Side-chain edits in a minibinder against a bacterial PTS EIIB type-4 domain-containing protein

The surface that this binder covered on its target, a bacterial PTS EIIB type-4 domain-containing protein, had two parts. One was a largely hydrophobic helix running into a proline-containing loop. Next to it lay a more polar patch, where a loop bearing arginine and histidine led into the start of another helix.

Target sequence: MPLVLARIDCRLIHGQVVETWVPHTAADSLIVANDDLAGNTFLRSVMELAVPPAVRVRFCRLDEAIRVLAEADRNGERSILLVASAADAVNLRKAGAAFDLLNIGNLHFSEGKVEISPSVFFAPEDFEALGWFRSHGVSVLVQGTPFEAGTSFDAERE

Starting sequence of the 92-residue minibinder: GVEFRVEEGKNVVTLFLKKPNKNGIMLSDSQILLKKKLLKLVKEVKSEEELYQIAATHITNLAEIGGIELTDEELQEAMDILVAFMKELAKQ

Predicted complex (target, then binder):
């Protein structure tokens, strides 16, 4: 089964994903690719509290993510891929993650970043990643929930 | 002001948060947590600091989903409420 959503969210698993994107995509699987979280059993358990039992959750390192995605595909799972940063999304796309649409739902504010939406702020490296995605056949949609208007950055024509 | 409360159901625990925004419009939201998973996690915590980490994670998520901005004092008060609830839950 295909990857039904690839999403950047610096909070990874939280209620907005579980309450809106999971039902919207009919996902039954969440795959969180994040090196820090993969090694943190306590925080993984905390994040799982809000996830319904019918939805399988996997946490993995970035270098494991392609294998985990392939396993989910073999199992017929409808998976949402969650990463915490644009750089991680670029790394996974280069490594062979099969997505042509990337959702950006949350990138936290810090001084010097540019507001793209109320929940999404870009540093210079995020603009570079956006350009990279668009030039490599990936459209980018800045949208927190499926029910709000998003800002789209379409893939460049080839 | 801010209202935060915890409702214990049969299979779930529901967190409620309400606060008026700058224009006086009441913003509110809720978050469902699975009771069995919460109880298991609370019985495995090694310190009160870990209880506060659980509380902070879910209350800040709830506030963000609801578009609710909490002051540090408001967040601390909500965390104190949830931590007290979790301590009581662990006695069951």
């Amino acid at each position: 089964m295909p990857l039904v959503l690839a999403r950047i969210d610096c909070r990874l698993i939280h209620g907005q994903v579980v309450e809106t994107w999971v039902p919207h995509t009919a996902a039954d699987s969440l795959i969180v690719a994040n090196d820090d979280l993969a090694g943190n059993t306590f925080l993984r358990s905390v994040m799982e509290l809000a996830v319904p039992p019918a939805v399988r959750v996997r946490f993995c390192r970035l270098d494991e993510a392609i294998r985990v995605l392939a396993e989910a595909d073999r199992n017929g799972e409808r998976s949402i891929l969650l990463v915490a940063s644009a750089a991680d999304a670029v790394n996974l796309r280069k490594a062979g993650a099969a997505f042509d649409l990337l959702n950006i739902g949350n990138l936290h504010f810090s001084e010097g970043k540019v507001e793209i939406s109320p929940s999404v702020f870009f540093a210079p490296e995020d603009f570079e990643a956006l350009g990279w995605f668009r030039s490599h056949g990936v459209s980018v949609l800045v949208q927190g929930t499926p029910f709000e208007a998003g800002t789209s950055f379409d893939a460049e024509r080839e | 002001g801010v209202e935060f409360r915890v409702e214990e159901g049969k299979n779930v625990v529901t967190l409620f948060l309400k606060k008026p925004n700058k224009n006086g419009i009441m913003l509110s939201d809720s978050q469902i947590l699975l009771k069995k998973k919460l109880l298991k996690l609370v019985k495995e915590v090694k310190s009160e600091e870990e209880l506060y980490q659980i509380a902070a994670t879910h209350i800040t998520n709830l506030a963000e989903i609801g578009g609710i901005e909490l002051t540090d004092e408001e967040l601390q008060e909500a965390m104190d409420i949830l931590v007290a609830f979790m301590k009581e839950l662990a006695k069951q």

All the structures and binding effects described here came from a model that predicts structures, and none was measured at the bench.

In the starting design, the binder's first two helices lay against target F42, V46 and L49, while its third strand ran past target L49, A50, P52 and P53. The far end of its second helix reached the polar patch at target R11, H14, G15 and Q16. Each mutant was made from the best design so far, called the template, and compared with it. Edits always refer to binder residues.

(1) L33M was predicted to bind worse. Leucine 33, on the binder's third strand, had rested against target L49 and A50, and with methionine there the binder could not be placed reliably. Methionine is also hydrophobic, but it is unbranched and more flexible, so the compact shape of leucine may have suited this spot better. The starting design remained the template.

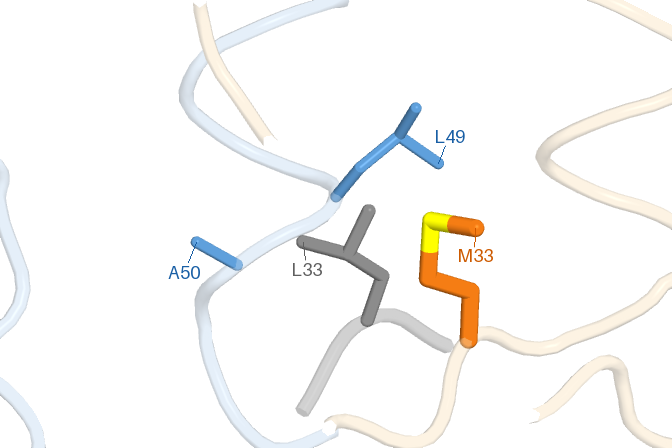
L33M beside target L49 and A50, with the old side chain in gray, the new one in orange and target residues in blue. These views use one predicted model apiece and draw its polar contacts as dashes; some don't hold up in repeat predictions, and the text doesn't count them.

(2) With E50L/H58L/N61L, computed binding went down sharply. All three positions were on the binder's second helix, where E50 had touched target F42 and N61 had touched target H14. Binder H58 had lain against target V46 and L49 and hydrogen-bonded to the V46 backbone. A leucine side chain cannot make that bond, which was one plausible cost, but the mutant gave no dependable model of the complex and the blame could not be divided among the edits. None was kept.

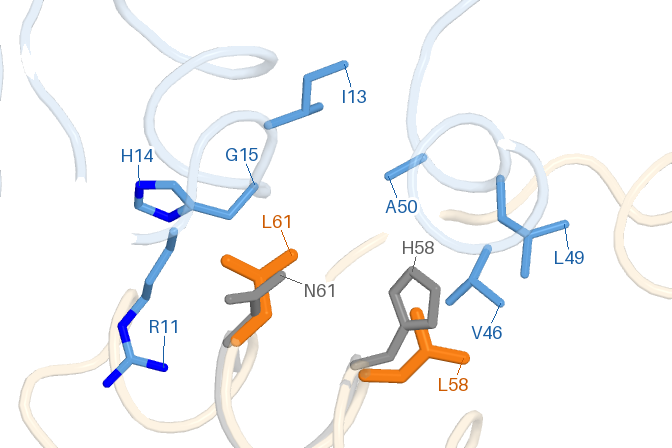
H58L and N61L, overlaid on the template's pose, near target R11, H14, V46 and L49.

(3) L38V made a far poorer predicted binder and was dropped. Leucine 38 had extended from the binder's first helix to target L49, and the valine version had no well-defined placement. Valine is shorter, and its branching next to the backbone makes it less comfortable in a helix. Either lost reach or a less stable helix could have explained such a large effect from a modest edit.

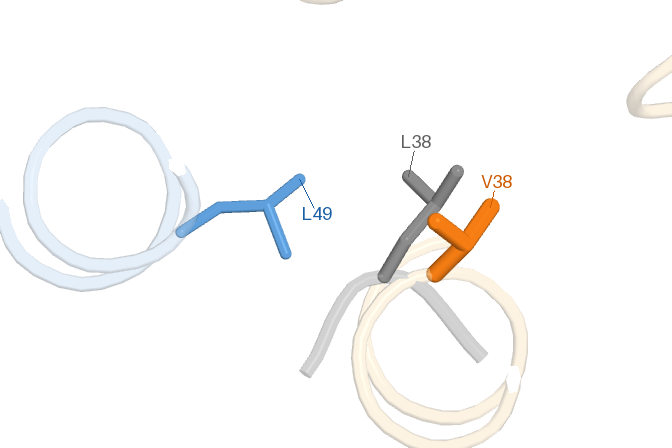
L38V next to target L49.

(4) L34I/E50M/H58M was predicted to be damaging. In the template, L34 on the binder's third strand had formed a backbone-to-backbone hydrogen bond with target L49, and its side chain had met target P52 and P53. Isoleucine may have shifted that backbone, and methionine at binder position 58 could not have replaced the histidine's hydrogen bond to target V46. With the residue facing target F42 also changed and the mutant's position uncertain, these remained guesses. The template stayed as it was.

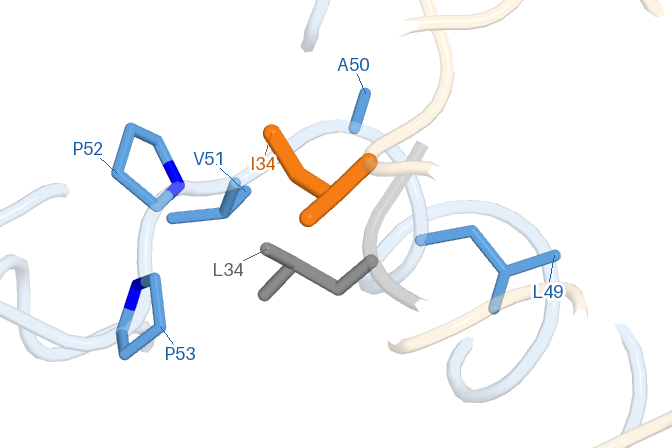
L34I with the target stretch from L49 to P53.

(5) E50W was predicted to bind much worse and was not carried forward. The glutamate, on the binder's second helix, had leaned on target F42. A tryptophan beside a phenylalanine might seem to offer good aromatic packing, yet the prediction no longer settled on a convincing complex. The large ring may have been awkward to accommodate in this template, though the contacts did not reveal the cause.

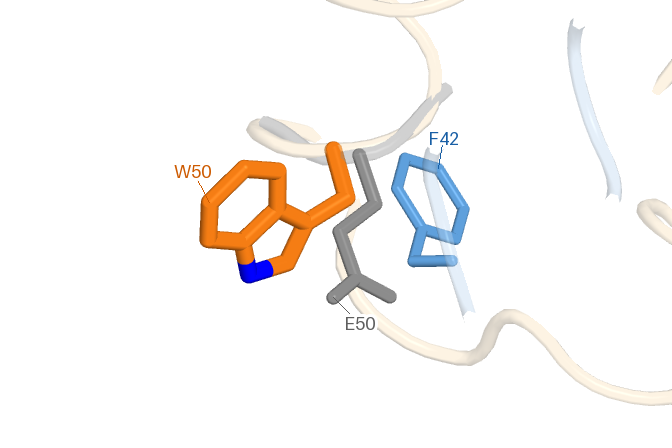
E50W, superimposed on the template's pose, beside target F42.

(6) L34D gave a better predicted binder. Aspartate preserved the strand's backbone hydrogen bond to target L49 and gave up the leucine's contact with target P52 and P53, so packing against those prolines appeared dispensable. No new contact accounted for the gain. One possibility was that a polar, acidic side chain better suited this point in the binder, just ahead of its first helix. The L34D mutant became the template.

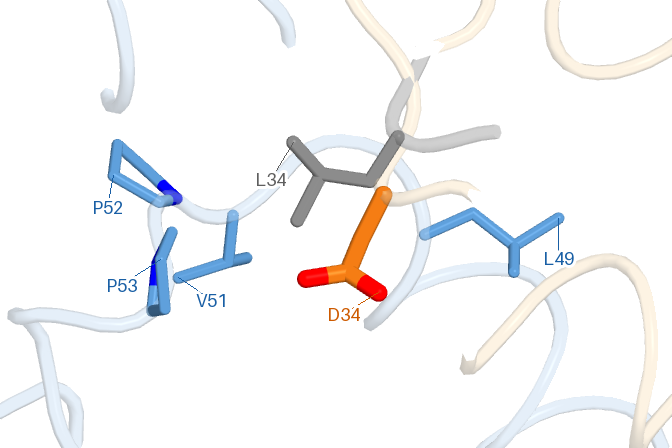
L34D alongside target L49, V51, P52 and P53.

(7) For I32S/L33V/K37H, computed binding went down by a wide margin. Binder I32 had only grazed target L49 and A50, and K37 on the first helix had been in similarly light contact with target E48, L49 and V51. Binder L33 had been more firmly seated against target L49 and A50. Its shortening to valine was a reasonable suspect given the L33M result, but the edits were not separated and no trustworthy complex emerged. All three were discarded.

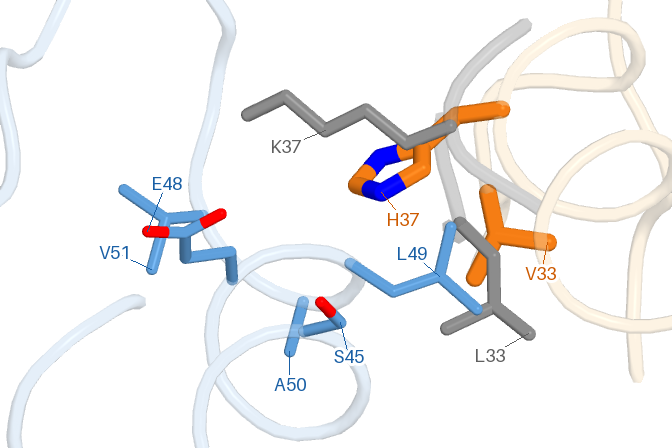
K37H and L33V near target S45, E48, L49, A50 and V51.

(8) I32V/E50Q/I65D was predicted to bind far better. Isoleucine 65, on the binder's second helix, had simply rested on target G15. Aspartate formed a salt bridge with target R11, hydrogen-bonded to H14 and to the backbone of G15 and Q16, and lay against Q16. A short carboxylate suits such a site, because the first turn of a helix exposes backbone NH groups and a nearby arginine balances the charge. Elsewhere less changed: binder V32 stayed at the fringe, Q50 still touched target F42, and binder L33 lost contact with target A50. I65D was thus the likeliest source of the gain, although it was not tested alone. All three edits joined L34D in the template.

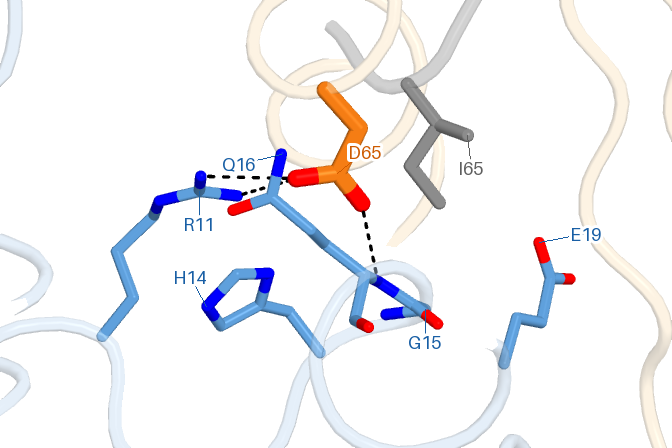
I65D among target R11, H14, G15, Q16 and E19.

(9) Q31V/E64H/D65Y was a poorer predicted binder. Valine removed the hydrogen bond from Q31, on the binder's third strand, to the backbone of target G15. Histidine 64 gained a hydrogen bond to target N106 but lost the glutamate's salt bridge with target R11 and its bond to H108. Tyrosine 65 hydrogen-bonded to target D9, H14 and N106, without reproducing the aspartate's salt bridge or its bonds to the target backbone. The new bonds apparently did not compensate, perhaps because both acids beside the arginine were gone. The template was retained.

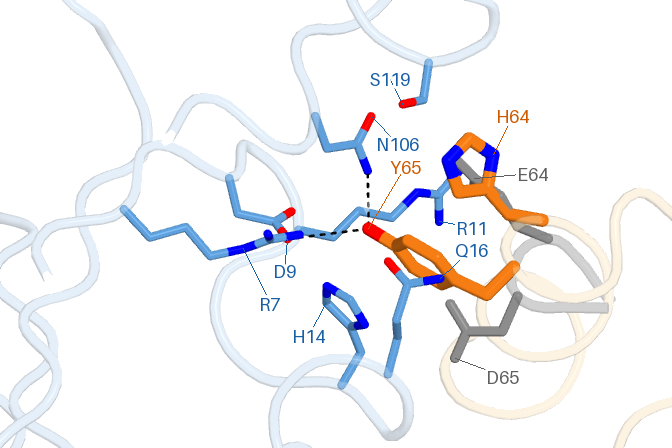
D65Y and E64H with target residues including D9, R11, H14, Q16 and N106.

(10) D34E/T57I/E64K was predicted to be tolerated, with no clear change. Binder E34 kept the backbone bond to target L49 and reached P52 and P53 again, while I57 met target V46 as threonine had. Lysine 64 replaced a salt bridge with a positive charge close to target R11, which would normally be unfavorable. Either that bridge mattered little while binder D65 was present, or added packing, including binder K37 against target L49, offset its loss. The edits were not adopted.

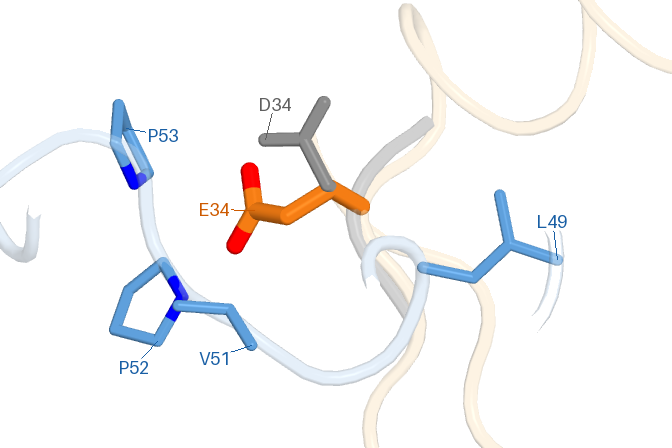
D34E beside target L49, V51, P52 and P53.

(11) V12E/D29N/A56K left computed binding about level. Binder positions 12, on the second strand, and 56, on the second helix, had no consistent contact with the target before or after. D29N removed a negative charge that had sat near target E19, but the asparagine found no steady partner. Any repulsion there may have been too weak to matter, and the template did not change.

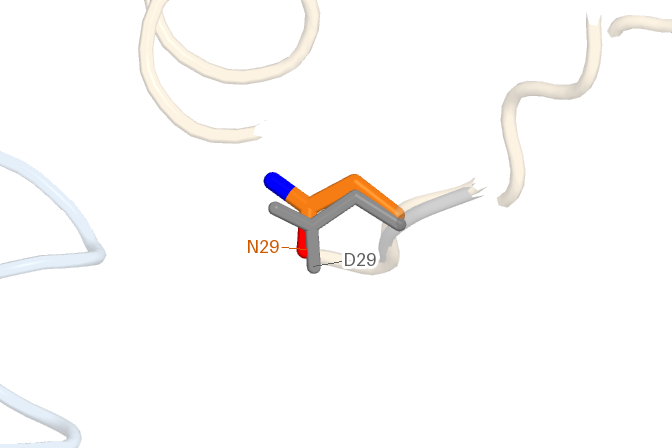
D29N, with no target residue near enough to be drawn.

(12) L41F/H58W/D65S was predicted to be severely damaging and was set aside. Both larger rings found room: binder F41 touched target F42, S45, V46 and L49 as leucine had, and W58 kept the hydrogen bond to the target V46 backbone while trading contact with L49 for M47 and A50. Serine 65, however, merely brushed target R11, and binder N61 also lost its hydrogen bond to R11 and its contact with H14. The collapse of this polar network was the most visible explanation, though the rings may have carried a cost too.

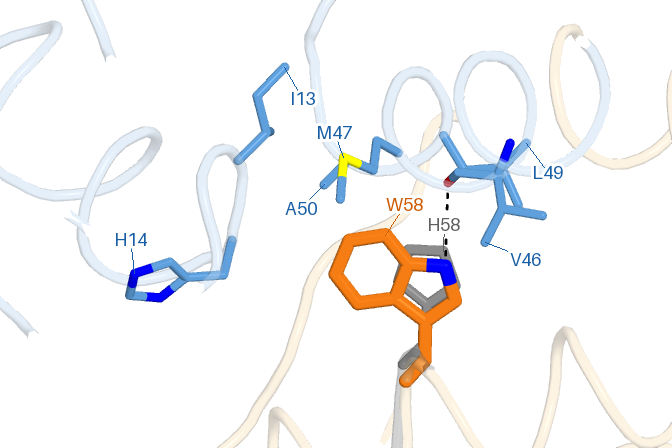
H58W surrounded by target I13, H14, V46, M47, L49 and A50.

(13) Q50W/N61Y/D65E sent computed binding steeply down. Glutamate 65 kept the negative charge and still reached target H14 and Q16, but lost the salt bridge to R11 and the bonds to the G15 and Q16 backbone. Tyrosine 61 lay against target R11 and H14 without the asparagine's hydrogen bond, and binder E64 lost its packing against target R11 and its bond to H108. Binder W50 still touched target F42. The pattern suggested that side-chain length mattered at the polar patch as well as charge, although no single edit could be held responsible. The template stood.

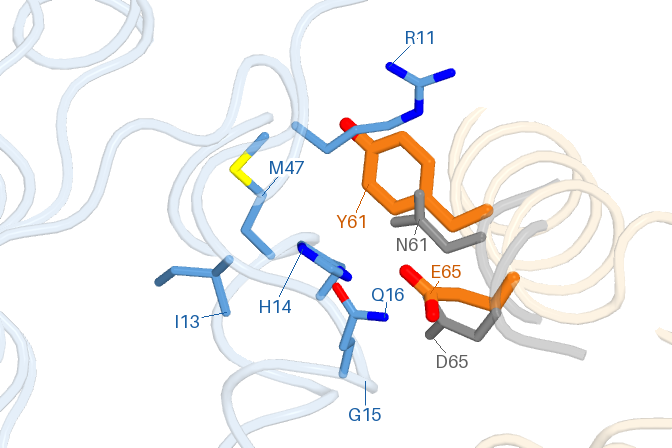
D65E and N61Y near target R11, H14, G15 and Q16.

(14) Q31L/Q50E/A84D was predicted to bind about as well as the template. Leucine 31 lost the hydrogen bond to the backbone of target G15, while nearby binder L33 regained contact with target A50. Binder E50 sat against target F42, and D84, on the third helix, made no lasting target contact. The bond from Q31 therefore seemed nonessential, which pointed toward the edits at 64 and 65 as the trouble in mutant 9. Nothing was carried forward.

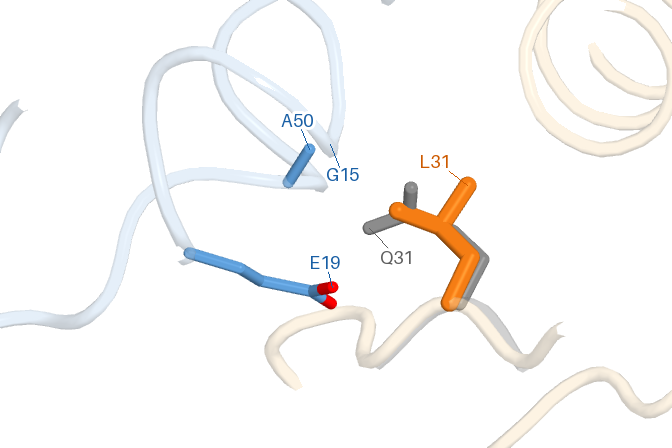
Q31L with target G15, E19 and A50.

(15) Q50E alone left computed binding essentially unchanged, and the template kept its glutamine. The two side chains are nearly the same size, and both rested against target F42. Because this reversed one edit from mutant 8, it suggested that E50Q had contributed little there, leaving I65D and possibly I32V to account for that gain.

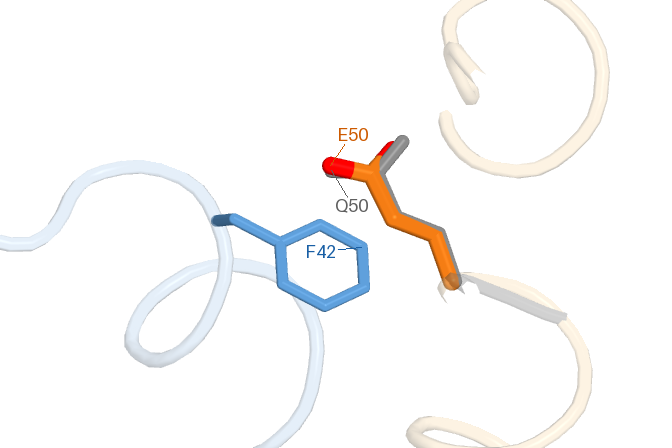
Q50E next to target F42.

The best design overall was mutant 8, which differed from the start by I32V/L34D/E50Q/I65D. It was a far better predicted binder than the starting design, and its interface was modelled with confidence.

Final sequence: GVEFRVEEGKNVVTLFLKKPNKNGIMLSDSQVLDKKKLLKLVKEVKSEEQLYQIAATHITNLAEDGGIELTDEELQEAMDILVAFMKELAKQ

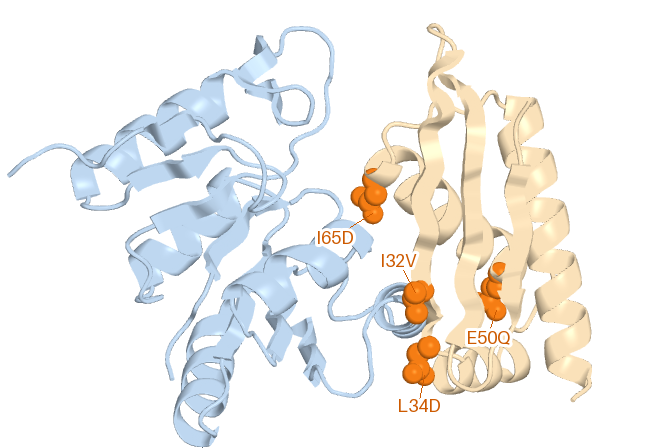
The whole final complex, with the target in pale blue, the binder in pale orange and the side chains that differ from the start as orange spheres.

At the target's polar patch, the predictions favored a short acid at binder position 65, where aspartate engaged target R11, H14 and the backbone of G15 and Q16. Binder N61 and E64 supported it, though E64 appeared more replaceable. Mutants carrying tyrosine, serine or even glutamate at 65 were all predicted to bind worse, each in the company of other edits.

Along the target's hydrophobic helix, the predictions favored keeping leucine at binder positions 33 and 38 against target L49. Binder L41, I54 and T57 covered more of that helix, and H58 added both packing and a hydrogen bond to the target V46 backbone. At binder position 34, aspartate was preferred to leucine, with the backbone bond to target L49 intact, and at 50 either glutamine or glutamate served. The edits to avoid were methionine at 33, valine at 38 and tryptophan at 50. Replacing H58 or N61 also looked risky, although that evidence came only from combined edits.